# Mutating a minibinder against a sigma-70 factor

The target was a sigma-70 family RNA polymerase sigma factor from Phycisphaerae.

Target sequence: MTIPPPAIRPGEPDDETLIEACIAGDDAAWTTLVDRYGRLVFSIPRRYRFDRTQSEDAFQEVFAILFRQLPRLRNRAGLPKWLMTTTHRVCRQIIRRRTLPLDPLHPALEQAAPPQDLLAEWERAHAVRGALRALGGRCEELLTALYLERAEVRYEHIAERLGMPIGSIGPTRARCLEKLLELLEKTDRSG

Starting binder sequence: GLTLKQRIHQVFAASGRELQRDLDAAKAAGLDSPADKDRVRLRVHRKYFVIFLNVVFNHIDARNQ

In silico complex, binder last:
Amino acid sequence: MTIPPPAIRPGEPDDETLIEACIAGDDAAWTTLVDRYGRLVFSIPRRYRFDRTQSEDAFQEVFAILFRQLPRLRNRAGLPKWLMTTTHRVCRQIIRRRTLPLDPLHPALEQAAPPQDLLAEWERAHAVRGALRALGGRCEELLTALYLERAEVRYEHIAERLGMPIGSIGPTRARCLEKLLELLEKTDRSG
Amino acid sequence: GLTLKQRIHQVFAASGRELQRDLDAAKAAGLDSPADKDRVRLRVHRKYFVIFLNVVFNHIDARNQ
């Protein structure tokens, strides 16, 4: 089971900076925030087996709630958890409004809502994305191309896109993974 | 027990062994084009990235009990 990582482009501000700009009325910052978290929010209705219309309704409602609540959000590190909780609540409200029990044996009465493992998986994915952003540069580009893009890619295409010799991909990958390990250890505060 | 860094080095070593084994098997099967080799490399590297993450996060979870 995989949750797609947020689309964070090089040079984009961190969540705290982005939220402050959104509160100040910066429409471009709002667009960036929605792009960053849209996949997380959209992943949850699919697990409720919503069709496209229901999923779009849930998506729009969640971000409308976020927009109204944004000036009162003080725990910026908790935004992803807040979004997931809010999305589940919105999905359940949609089910209650749109789904009537026409067949008591139909399993729609048992919620298909993903449990705590979805949050844990998103949290792990979020930590990896944060560490990749902190690495930046060639490492972020290479590890993203190798591991986070869904399309079948060839090393030759990666080498061409990144302007590096194909024979250097393996050694560079290994070095980048060691740096990623170090960043992930530091964020754990292990000692 | 092993340190996290030692566990990760074991993961990289296992990745290298599996990669070489799979490249050799592909070559023996006549799948020796650059595209064939890239397919093997990408598959093995993606597998071991998942293993790497599991090792790191299981270590973190164990220390936060």

Every structure here was computed, and every binding outcome is a prediction drawn from a modeled interface, not a measurement.

1. The prediction flagged binder mutation F57D as probably looser than the starting design, which remained the current lead. The mutation put a small acid in place of an aromatic ring on helix 2. Neither design could be placed reliably on the target, so contacts could not explain the difference.

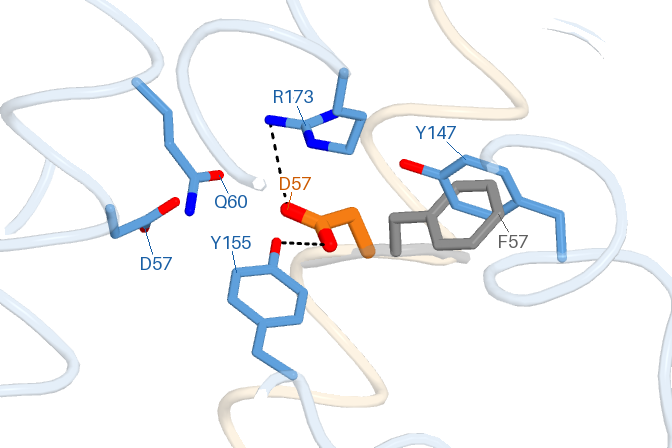
F57D, with the old binder overlaid on the new pose near target D57, Q60, Y147, Y155 and R173 (old side chain gray, new one orange, target residues blue). Only one of the repeated predictions is pictured each time, with dashes for its possible hydrogen bonds; a bond that most other predictions lack is treated as absent in the text.

2. With F57W, predicted binding was essentially untouched, and the lead stayed. The placement was still uncertain, but a large aromatic seemed more acceptable here than an acid.

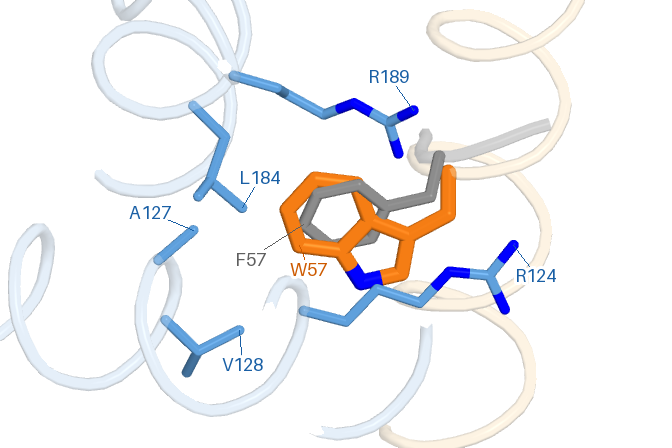
F57W beside target R124, A127, V128, L184 and R189.

3. Modeled engagement of the target waned with R46F, which was dropped. A flexible, positive side chain on helix 2 became a rigid, nonpolar one, but no dependable pose showed what was lost.

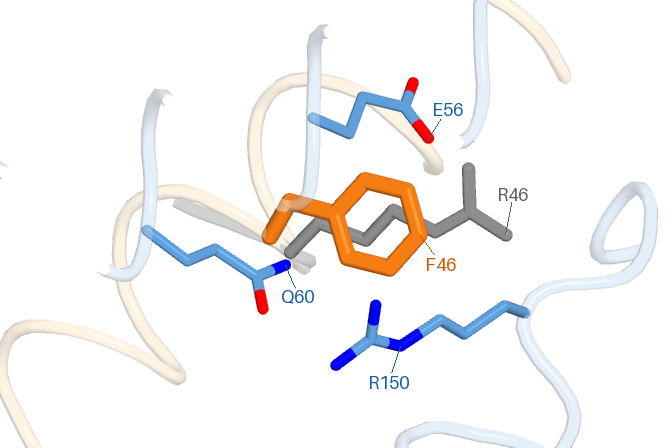
R46F, with the old binder overlaid on the new pose near target E56, Q60 and R150.

4. H45Y was flagged as probably indistinguishable from the current lead in predicted binding and was not kept. Histidine and tyrosine both offer a ring that can hydrogen bond, although this helix 2 residue's partners remained unresolved.

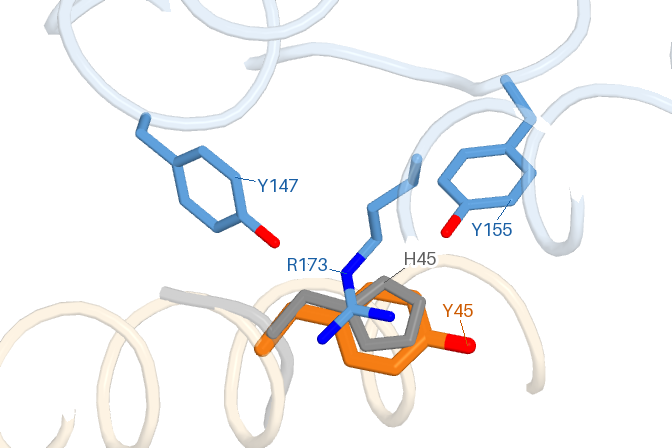
H45Y beside target Y147, Y155 and R173.

5. With R46A, binding was expected to be compromised. Again there were no trustworthy contacts. Since both a bulky and a small nonpolar replacement had fared worse, arginine's charge or hydrogen bonding may have mattered.

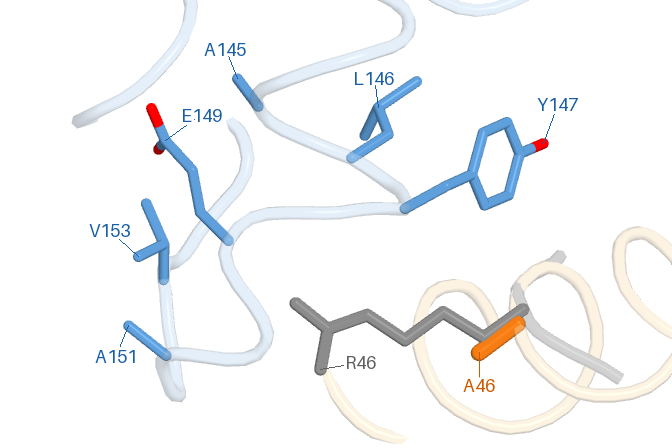
R46A beside target A145, L146, Y147, E149, A151 and V153.

6. Predicted engagement waned with F57L. The pose remained unsettled, but leucine's showing suggested that hydrophobicity alone was not enough at this position, and that ring size or shape counted too.

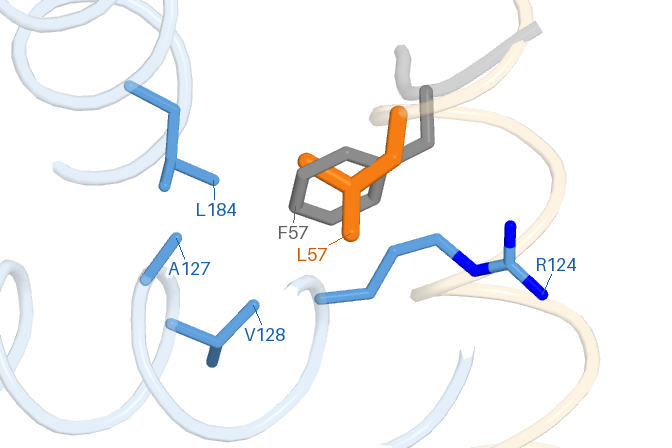
F57L beside target R124, A127, V128 and L184.

7. The prediction marked V56Y as probably looser, leaving the starting design in the lead. Tyrosine added considerable bulk to helix 2, but without a credible pose, crowding was only a guess.

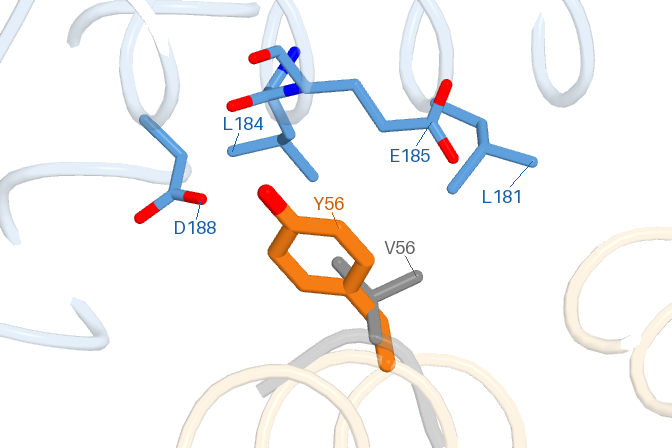
V56Y beside target L181, L184, E185 and D188.

8. With N54D, predicted binding improved, and this mutant became the current lead. The binder now had a well-defined placement, with D54 on helix 2 forming a salt bridge to target R124. Aspartate is about the size of asparagine but negative, so the new charge pair plausibly helped anchor the helix.

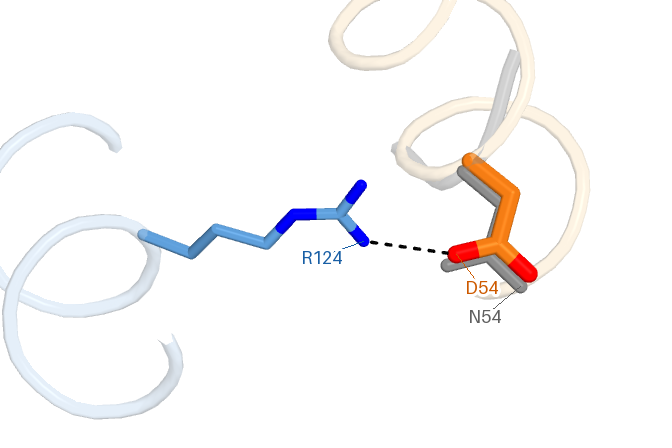
N54D beside target R124.

9. Modeled engagement intensified greatly with F52Q, which was carried forward alongside N54D. Both side chains at this helix 2 position rested against target L181, so the contact changes lay elsewhere. Binder F12 gained packing on target A174, binder F57 reached target L184, and binder R63 formed a salt bridge with target E185. Binder L4 and V56 lost contact with target L181 and L184, respectively. The slimmer glutamine may have let the helices settle into a better fit.

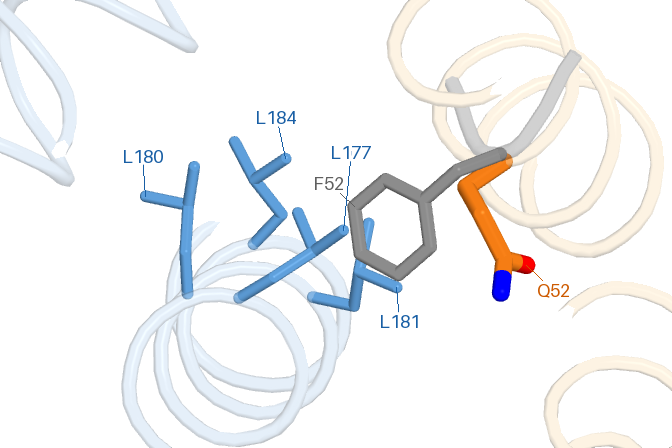
F52Q beside target L177, L180, L181 and L184.

10. L4Y/H45F/H59K was flagged as far looser in predicted binding and was dropped. In the lead, L4 on helix 1 lay against target E185, which H59 on helix 2 only grazed. Binder H45 packed on target Y147 and R173 and hydrogen bonded to Y155. Phenylalanine could not make that bond, but the mutant had no reliable pose, and the blame could not be assigned to any one mutation.

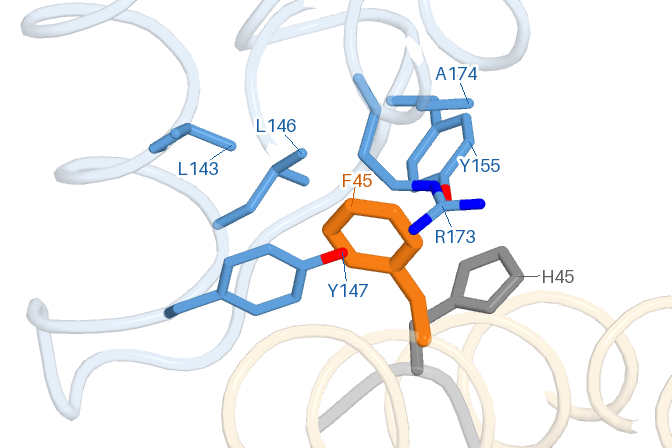
H45F, with the mutant overlaid on the earlier design's pose near target L143, L146, Y147, Y155, R173 and A174.

11. With L53Y, binding was expected to be severely compromised, and the lead stayed. L53 on helix 2 had nestled against target V128, whereas the mutant could no longer be placed with confidence. A longer ring with a polar tip probably did not fit this nonpolar spot.

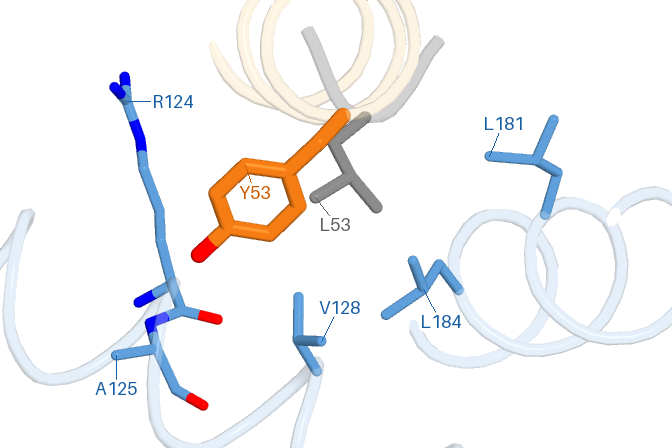
L53Y beside target R124, A125, V128, L181 and L184.

12. Predicted engagement waned with F57Y, which was not kept. F57 had covered target R124, A127, V128 and L184. Y57 retained only R124, and binder D61 lost its salt bridge to that arginine. The added hydroxyl probably suited this largely nonpolar patch poorly. Together with the earlier mutants, this suggested a preference for a large, hydrophobic aromatic.

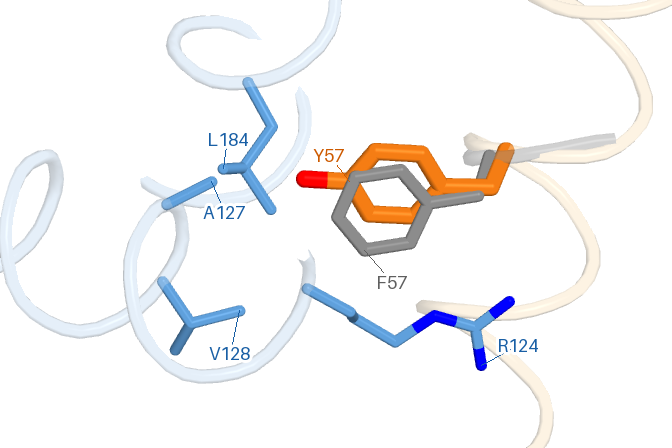
F57Y beside target R124, A127, V128 and L184.

13. The prediction marked A35E as probably indistinguishable from the current lead, which stayed. On helix 2, A35 had scarcely reached target R154, while E35 packed against it and formed a salt bridge. Binder R63 gained a hydrogen bond to the backbone of target E185 and moved away from the like-charged R189, giving up packing there. Binder D38 lost its hydrogen bond to the backbone of target Y155. The gains and losses may have canceled.

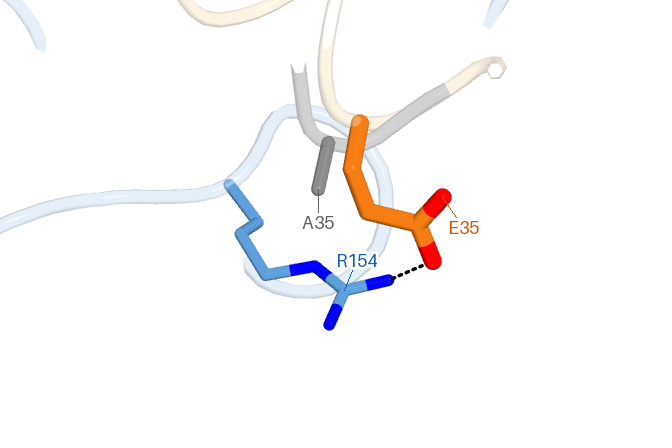
A35E beside target R154.

14. With I8L/D38N/L53I, predicted binding was compromised, and the mutant was dropped. Binder residue 8, on helix 1, still touched target L181, and residue 53 still touched V128. N38 on helix 2 kept the packing on target Y155 but not the backbone hydrogen bond. Binder F12 also lost target A174 and L177, and binder R41 lost Y155. These conservative swaps apparently disturbed neighboring contacts, though their separate effects were unknown.

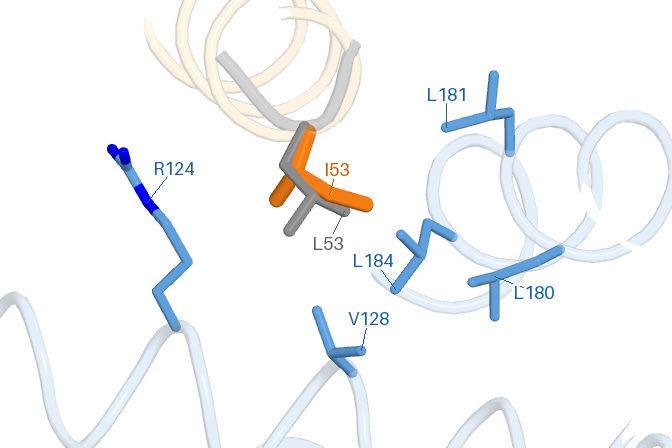
L53I beside target R124, V128, L180, L181 and L184.

15. Modeled engagement intensified with G16D/P34D/H45W, which became the current lead. Binder residues 16 (helix 1) and 34 (helix 2) had no lasting target contact before or after. W45 kept histidine's packing on target Y147 and R173, traded the hydrogen bond to Y155 for packing, and reached G170. Binder D38 lost its bond to the Y155 backbone. The broader ring may have filled this site better, but the two aspartates could also have contributed, and no mutant separated the three.

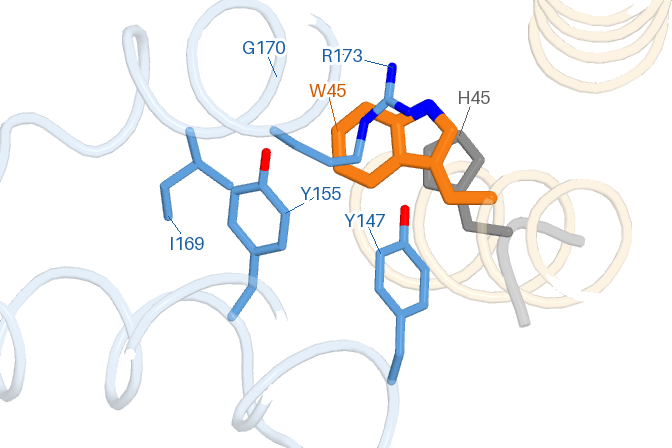
H45W beside target Y147, Y155, I169, G170 and R173.

The best design overall carried G16D/P34D/H45W/F52Q/N54D. It had a confidently modeled interface and was predicted to bind far better than the start.

Final binder sequence: GLTLKQRIHQVFAASDRELQRDLDAAKAAGLDSDADKDRVRLRVWRKYFVIQLDVVFNHIDARNQ

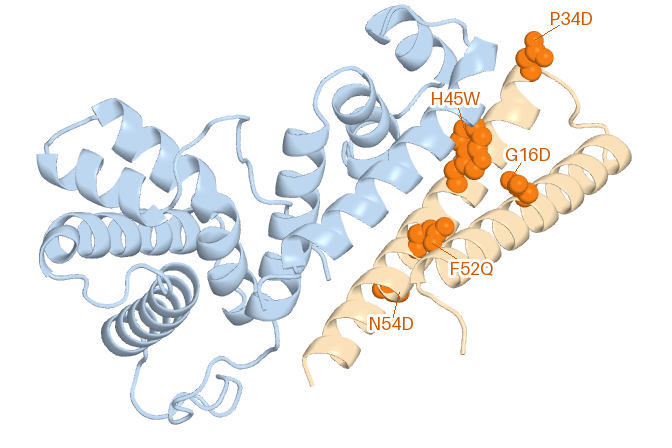
The final complex, with the target pale blue, the binder pale orange and side chains differing from the start as orange spheres.

The predictions favored a largely hydrophobic contact surface flanked by matched charges. On helix 2, they favored phenylalanine at 57 over target A127, V128 and L184, leucine at 53 against V128, and glutamine over phenylalanine at 52 beside L181. Binder position 45 accommodated tryptophan among target Y147, Y155, G170 and R173, although that mutation was never tried alone. Binder I8, F12 and F49, never individually varied, extended the packing across target Y147, A174, L177 and L181.

Among polar residues, the predictions favored aspartate at binder 54, which joined D61 in pairing with target R124. They also favored keeping binder R46, which in the final model hydrogen bonded to the backbone of target L146. Binder K5, H9 and R63 met the target's acidic E182, E178 and E185, respectively, though an extra salt bridge from position 35 brought no net gain.

The predictions argued against tyrosine at binder 53, 56 or 57, aspartate or leucine at 57, and phenylalanine or alanine at 46. Several of those comparisons came before the binder had a reliable pose, so their structural reasons remained tentative.